Mutations in a minibinder against Acetobacter lambici lysozyme

The target is lysozyme from Acetobacter lambici.

Target sequence: MQCPTKNGGITVTLTSPESVTEGEAREAVAEEAQRVLTALKSSVRASLAPNQWAALTSFAYNVGLSACLGSTLVRLVNEQQLDKAADQFLLWDKSKGQIIQGLLNRRKAERALFLGNANV

Starting binder sequence: MSKKELREKLKQILLESKRKPGNWAAADYLIEELKEYDPEEAEEIKKEFDEVKNEFFKILVKEVLKNA

Backbone model:
Amino acid sequence: MQCPTKNGGITVTLTSPESVTEGEAREAVAEEAQRVLTALKSSVRASLAPNQWAALTSFAYNVGLSACLGSTLVRLVNEQQLDKAADQFLLWDKSKGQIIQGLLNRRKAERALFLGNANV
Amino acid sequence: MSKKELREKLKQILLESKRKPGNWAAADYLIEELKEYDPEEAEEIKKEFDEVKNEFFKILVKEVLKNA
């Protein structure tokens, strides 16, 4: 009975569910975040708290892993200058030479998370 | 591009961004064009993108905390 229905072979065709698209997106973000986190852990030579890894992962996800790893921010992390590293988030507020308020808002949230102040 | 085409393209970008975020520059461009036709709808769509950004931020944080 190769998946026929009790009507002797009629197969129920499923439509593409709209809500599955959102569920797939959540899974895709989690998968990509894990890949980014893994790559960061391979390259960043500091022992960081979970909130600090989350801030770095959010940053790398948004600006690109290569740009993140080559940044002064990560260099300062590797040098254990974490307060100075936290301030570096705020410098990444531009696209094509223009300050983008949405980027700055994201940088502020990432800095707050990095410092343990995620409630802001 | 017509209002209908702008809406459909923004819908497509929003859907793709919900699955694979990072396409915000294209959306910002089209939202600006939509403002010329319907500023109220453009603002509503911008809010939808902001909600997606916040949702992904929370998902990412949760995933990292789980694995850190």

All structures and outcomes described here were predicted by a model, and none was measured in an experiment.

The first step was E16I, and predicted binding was stronger. Position 16 lies in the binder's first helix, and neither glutamate nor isoleucine kept a lasting contact with the target there. Removing a charge may have affected the binder's own packing, but the contacts did not explain the gain. Ile16 was carried forward in the parent sequence, the best design to that point.

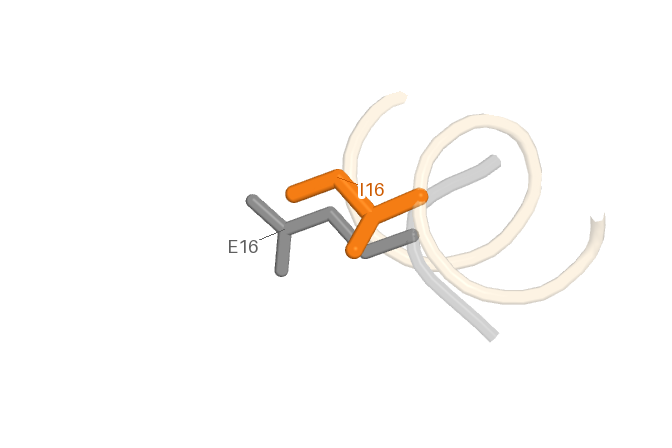
E16I, with the old binder laid onto the new pose and no target residue near enough to draw, in the close-up colours of gray for the old side chain, orange for the new and blue for the target. These views use one predicted model apiece and draw its polar contacts as dashes; the text follows the consensus of the predictions, so the two can differ.

E63R, in the binder's third helix, improved predicted binding. Glu63 had rested against the target's Ala30. Arg63 kept that contact and added a salt bridge to the target's Glu27. The charge reversal probably helped by placing a long, positive side chain beside an acidic stretch of target helix. Arg63 joined the parent sequence.

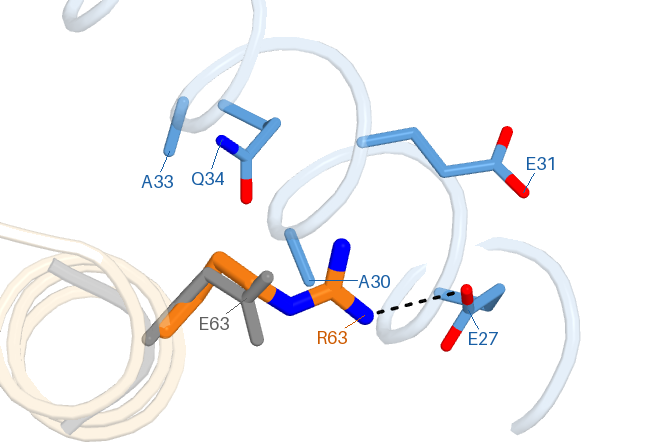
E63R with target residues Glu27, Ala30, Glu31, Ala33 and Gln34.

With A25T+L65I, the design ranked higher. In the binder's second helix, Ala25 had grazed the target's Ser95 and Ile100, and Thr25 grazed only Ser95. In the third helix, Ile65 lay against the target's Pro50, just as leucine had. Such small differences offered no clear reason for the gain, and neither mutation could be credited alone. Both were kept.

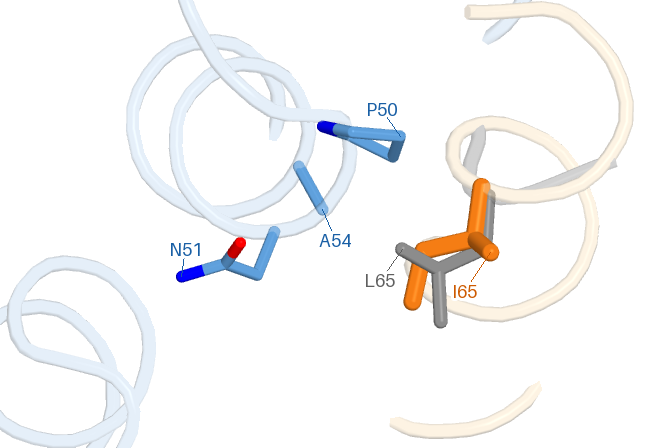
L65I with target residues Pro50, Asn51 and Ala54.

F56G+F57M made predicted binding much weaker. The binder's Phe56 had covered Ala25, Arg26 and Val29 of the target, whereas glycine only brushed Val29. Next to it, Phe57 had met the target's Ser58 and Ala109, and methionine instead met Ala109, Glu110 and Val120. Losing a broad nonpolar side chain and putting flexible glycine in the third helix were plausible costs, although Met57 may have contributed too. The parent sequence stayed as it was.

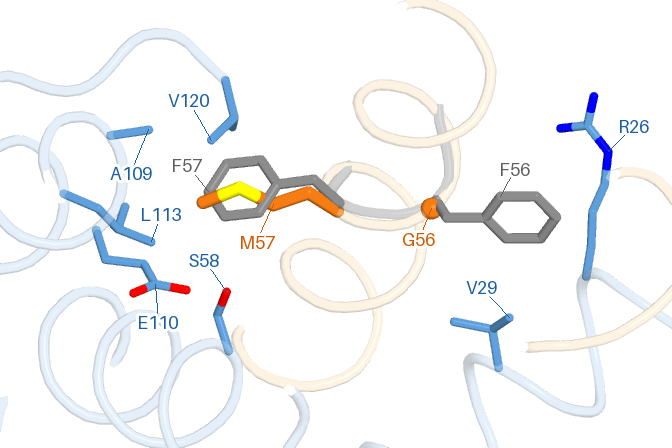
F56G+F57M with target residues Arg26, Val29, Ser58, Ala109, Glu110, Leu113 and Val120.

G22V+F57W left the binder less likely to bind, by the model. Its loop position 22 had no regular target contact with either residue. Trp57 kept the contact with the target's Ala109, hydrogen-bonded to Ser58 and reached Leu113 and Val120, while the binder's Lys18 lost touch with the target's Glu22. Valine may have strained a loop suited to glycine, or the larger ring may have fitted less well despite its reach. The pair was dropped without separating these possibilities.

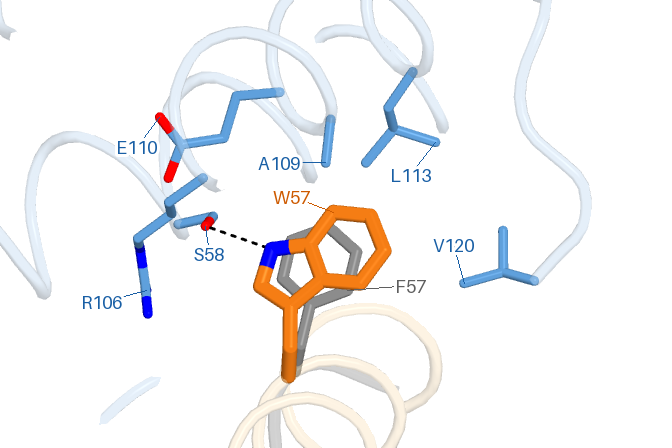
F57W with target residues Ser58, Arg106, Ala109, Glu110, Leu113 and Val120.

Predicted binding fell sharply with R63L. In the parent sequence, Arg63 formed a salt bridge with the target's Glu27 and a hydrogen bond with Gln34, while lying against Ala30 and Gln34. Leucine sat against Ala30, Ala33 and Gln34 but could make neither polar interaction, and the binder's Ile59 also lost the target's Ala30. Since arginine outranked both glutamate and leucine, its positive, hydrogen-bonding tip probably mattered. It was retained.

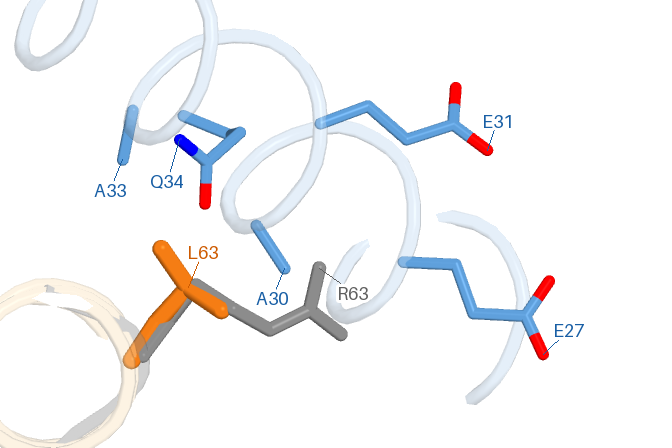
R63L with target residues Glu27, Ala30, Glu31, Ala33 and Gln34.

F56M ranked lower than the parent sequence. Methionine held on to the target's Val29 but gave up the Ala25 and Arg26 contacts of the phenylalanine ring. Elsewhere, the binder's Asp28 gained a hydrogen bond to the backbone of the target's Gly102, and Ile59 reached Val29, without making up the difference. A slim, flexible side chain apparently covered this patch less well than a flat ring, so Phe56 stayed.

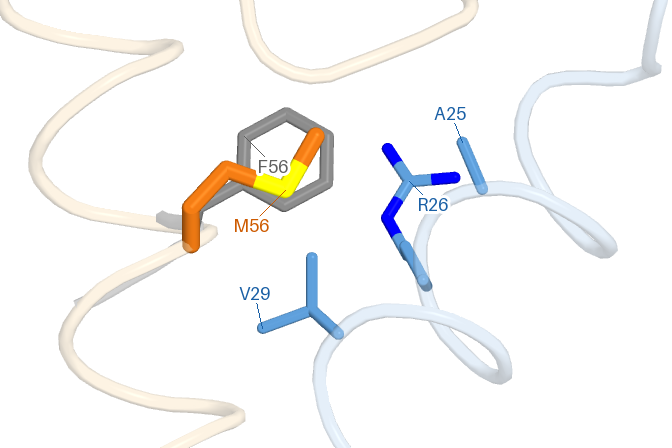
F56M with target residues Ala25, Arg26 and Val29.

For I16P+E33K, predicted binding was greatly reduced. Neither binder position, in the first and second helices respectively, engaged the target consistently before or after. The binder's Thr25, Asp28 and Tyr29 picked up contacts with the target's Leu103, Gly102 and Lys96, in that order, while Lys18 lost Glu22. Proline lacks the backbone hydrogen that a helix relies on and may have distorted the fold, though the charge reversal could not be excluded. Both were discarded.

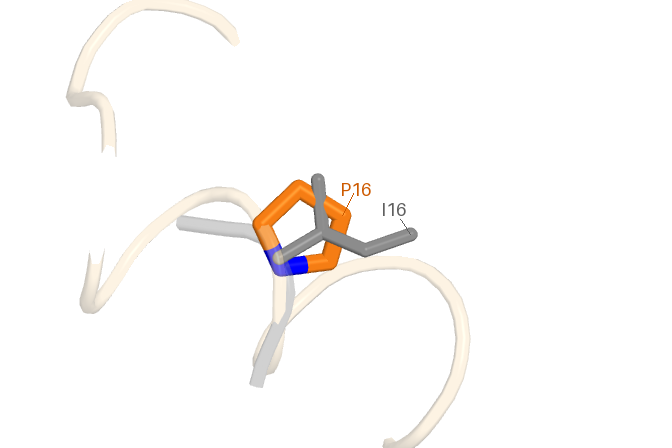
I16P, with the old binder laid onto the new pose and no target residue close enough to appear.

N67Q+A68E, at the binder's C-terminus, weakened predicted binding. Asn67 had hydrogen-bonded to the target's Gln34, and the longer glutamine merely leaned on it. Glu68 preserved alanine's contacts with the target's Pro50 and Trp53 and added a salt bridge to Lys41. The lost hydrogen bond, or a charge placed beside nonpolar rings, may have outweighed that bridge. Neither mutation was kept.

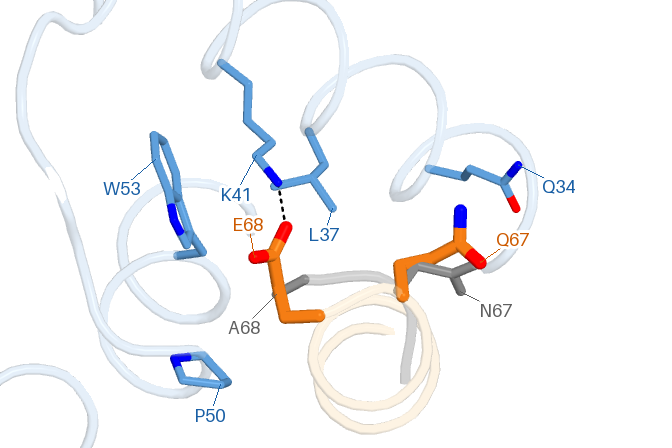
N67Q+A68E with target residues Gln34, Leu37, Lys41, Pro50 and Trp53.

After L30F+I65A, the design was less likely to bind, by the model. Position 30, in the binder's second helix, had no persistent target contact as leucine or phenylalanine. At position 65, shortening isoleucine to alanine left only a glancing contact with the target's Pro50. That thinner packing could account for the decline, but so could a bulkier residue disturbing the binder's fold. The parent sequence was retained.

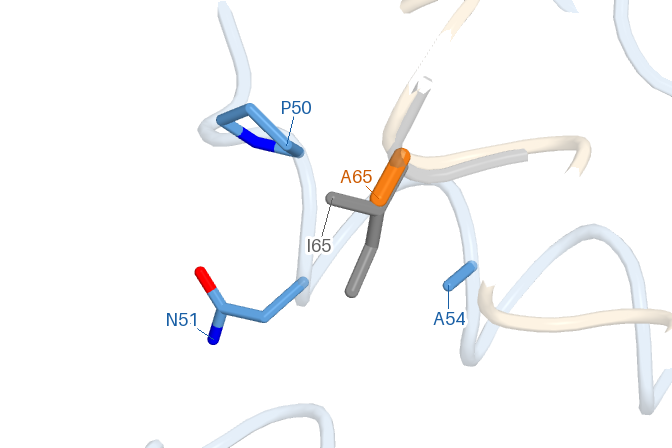
I65A with target residues Pro50, Asn51 and Ala54.

F56H ranked far lower. Like methionine, histidine touched the target's Val29 and lost Ala25 and Arg26, while the binder's Ile59 again gained Val29. Histidine is aromatic, but its ring is smaller and more polar than phenylalanine's. Taken together, the variants suggested that this site needed both breadth and a nonpolar face. Phe56 remained.

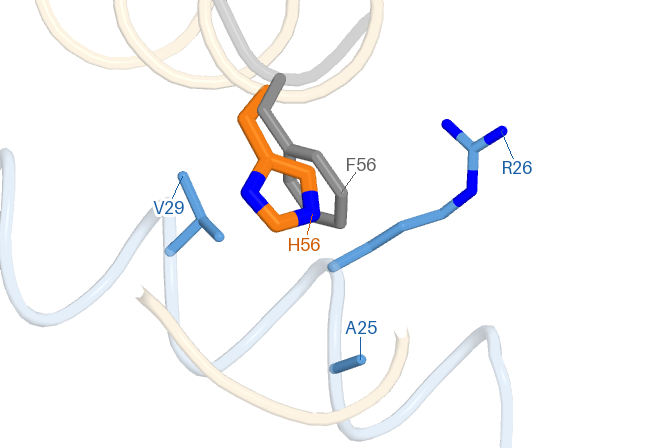
F56H with target residues Ala25, Arg26 and Val29.

I16E+K20R left predicted binding essentially unchanged. Binder position 16 still made no sustained target contact, and in the following loop arginine lost the faint contact that Lys20 had with the target's Thr15. This step reversed the first mutation at no evident cost, so either Arg20 compensated or Ile16 mattered little in this background. The parent sequence kept Ile16 and Lys20.

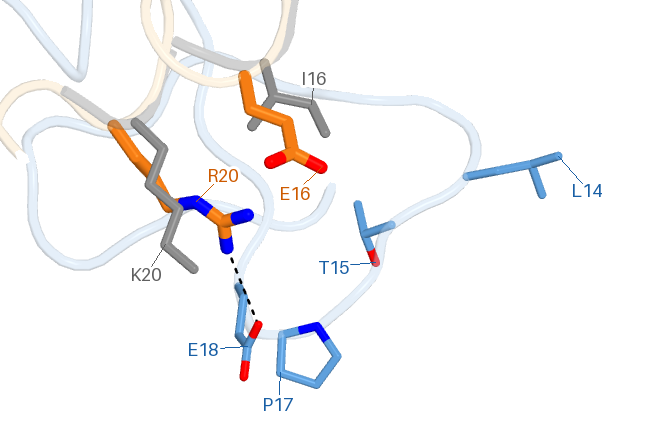
I16E+K20R with target residues Leu14, Thr15, Pro17 and Glu18.

E32D ranked about level with the parent sequence. The mutation shortened an acidic side chain in the binder's second helix, and neither version held a contact with the target. The binder's Arg19 gained a contact with the target's Thr21, and Tyr29 a hydrogen bond to Gln98, to no apparent benefit. Keeping the same charge away from the interface seemed to be tolerated, but the mutation was not adopted.

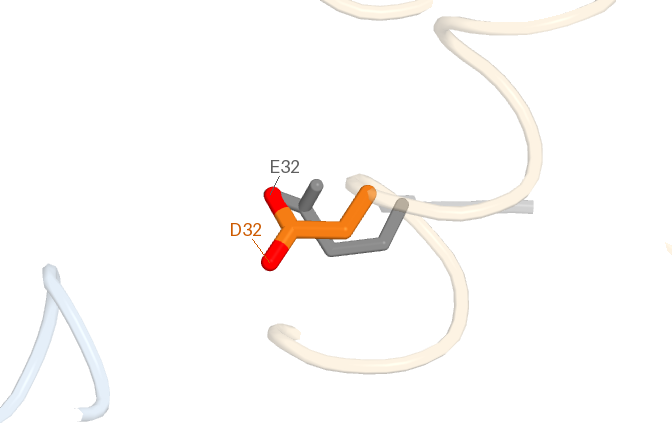
E32D, with no target residue within drawing distance.

Predicted binding was far weaker for D28Y+A68K. In the binder's second helix, Tyr28 kept aspartate's contact with the target's Ile100 and added Gly102. Lys68 stayed on the target's Pro50 and made a backbone hydrogen bond with Lys41, but lost Trp53. The binder's Arg63 also stopped packing against the target's Gln34. A long, positive side chain may have been poorly suited to the space near Trp53 and Lys41, although Tyr28 could have shared the blame. Both mutations were dropped.

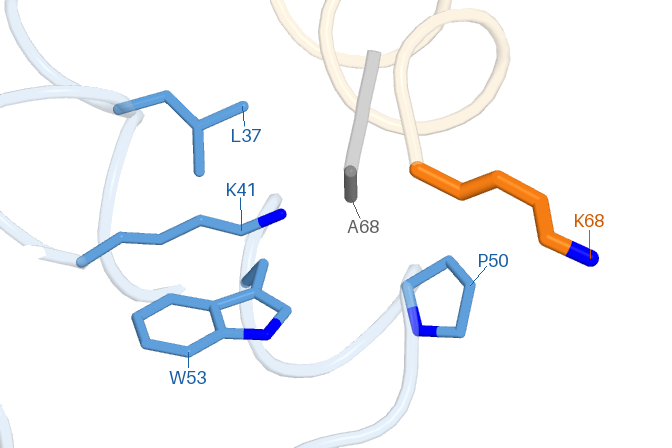
A68K with target residues Leu37, Lys41, Pro50 and Trp53.

I59M, in the third helix, reduced predicted binding. Ile59 had rested on the target's Arg26 and Ala30, and methionine exchanged Ala30 for Val29. Nearby, the binder's Phe56 lost the target's Ala25, and Arg63 lost its packing on Gln34. New contacts from the binder's Arg19 to the target's Pro17 backbone and from Ile65 to Asn51 did not compensate. The longer side chain may have unsettled its neighbours, and Ile59 was kept.

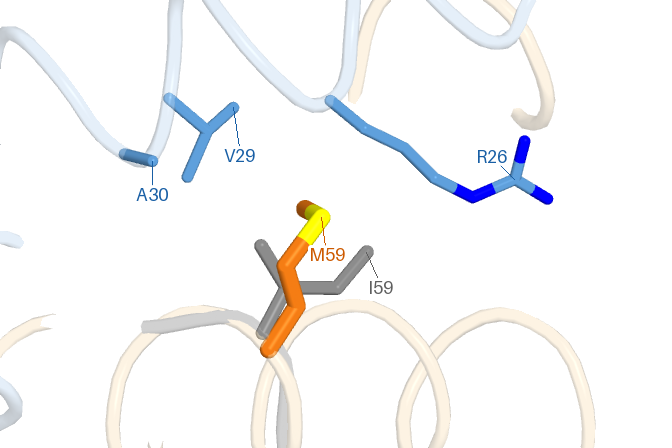
I59M with target residues Arg26, Val29 and Ala30.

With I59F, the design ranked lower. Phenylalanine retained the target's Arg26 and Ala30, but the surrounding contacts shifted. The binder's Phe56 lost the target's Ala25, Leu60 lost Thr57 and Lys18 lost Glu22, while Phe57, Ile65 and Ala68 gained contacts with the target's Glu110, Asn51 and Lys41, respectively. Both replacements at position 59 thus loosened Phe56, suggesting that compact isoleucine let the helix seat better. The parent sequence was unchanged.

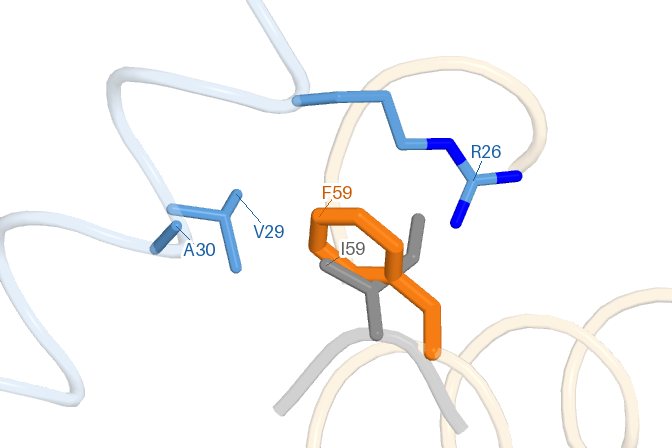
I59F with target residues Arg26, Val29 and Ala30.

Y29E+V64P made the binder far less likely to bind, by the model. Its Tyr29 had only skimmed the target's Ser95, Lys96 and Ile100, whereas Val64 had nestled among Leu37, Trp53, Ala54 and Thr57. The variant could not be placed reliably on the target, so its contacts were unknown. Proline probably disrupted the third helix at a well-packed position, though the effect of Glu29 was not separable. The pair was rejected.

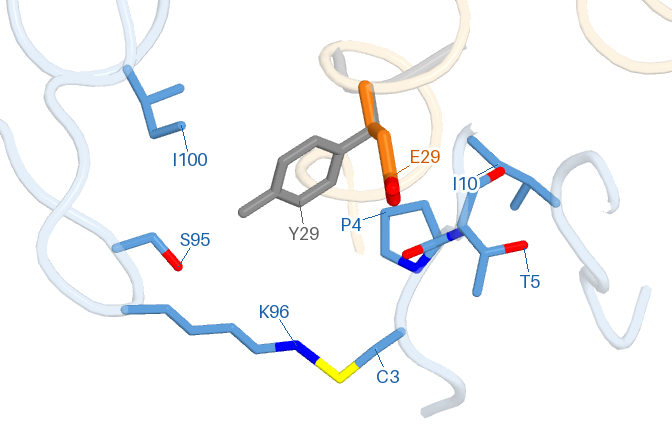
Y29E, with the variant laid onto the earlier design's pose, beside target residues including Ser95, Lys96 and Ile100.

L60Y greatly reduced predicted binding. The binder's Leu60, in the third helix, had fitted among the target's Ala33, Thr57, Ser58 and Tyr61. With tyrosine, the model found no trustworthy arrangement of the complex. The rigid ring and its hydroxyl were probably too large or too polar for this enclosed site. Leu60 was retained.

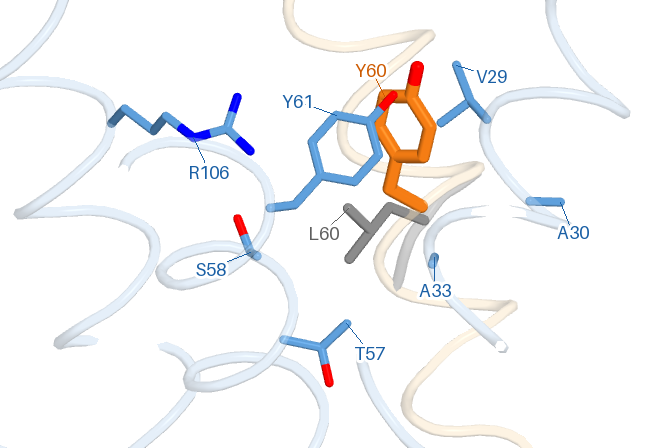
L60Y, with the variant laid onto the earlier design's pose, among target residues including Ala33, Thr57, Ser58 and Tyr61.

The best design was the parent sequence reached at the third step, carrying E16I+A25T+E63R+L65I. It ranked far higher than the starting binder, and its interface was predicted with confidence.

Final binder sequence: MSKKELREKLKQILLISKRKPGNWTAADYLIEELKEYDPEEAEEIKKEFDEVKNEFFKILVKRVIKNA

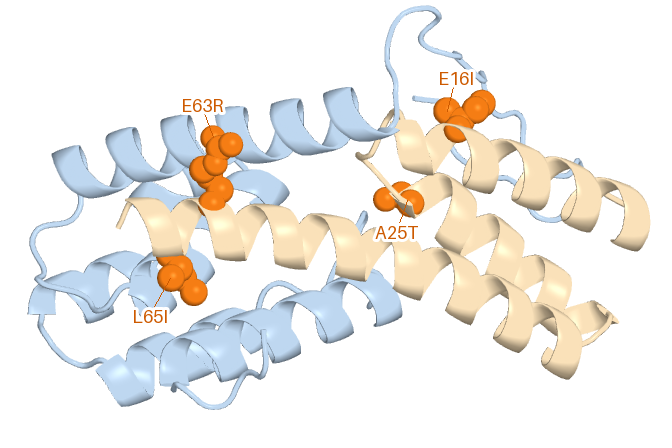
The whole final complex, with the target pale blue, the binder pale orange and the side chains that differ from the start as orange spheres.

Overall, the predictions favored an intact third helix presenting closely fitted nonpolar side chains to the target's helices. The clearest preferences were for a broad, nonpolar ring at binder position 56 over the target's Ala25, Arg26 and Val29, compact isoleucine at 59 against Arg26 and Ala30, and leucine at 60 in the site bounded by Ala33, Thr57, Ser58 and Tyr61. The binder's Phe57, Val61, Val64, Ile65 and Ala68 continued this surface across the target's Ala109, Leu113, Leu37, Trp53 and Pro50, although none was tested alone.

Along the polar edge, the predictions favored arginine at binder position 63, where it could pair with the target's Glu27 and hydrogen-bond to Gln34. The best design also kept the binder's Glu55 paired with the target's Arg26, and Asn67 bonded to Gln34. The case for Ile16 and Thr25 was less certain.

The predictions argued against smaller or more polar residues at binder position 56, longer or bulkier ones at 59, tyrosine at 60, and an acidic or purely nonpolar residue at 63. With less certainty, because these came in pairs, they also argued against proline or glycine within the helices and charged residues at 68. New contacts often appeared in designs that ranked lower, so the model appeared to favor preserving the fit of the third helix over reaching more of the target.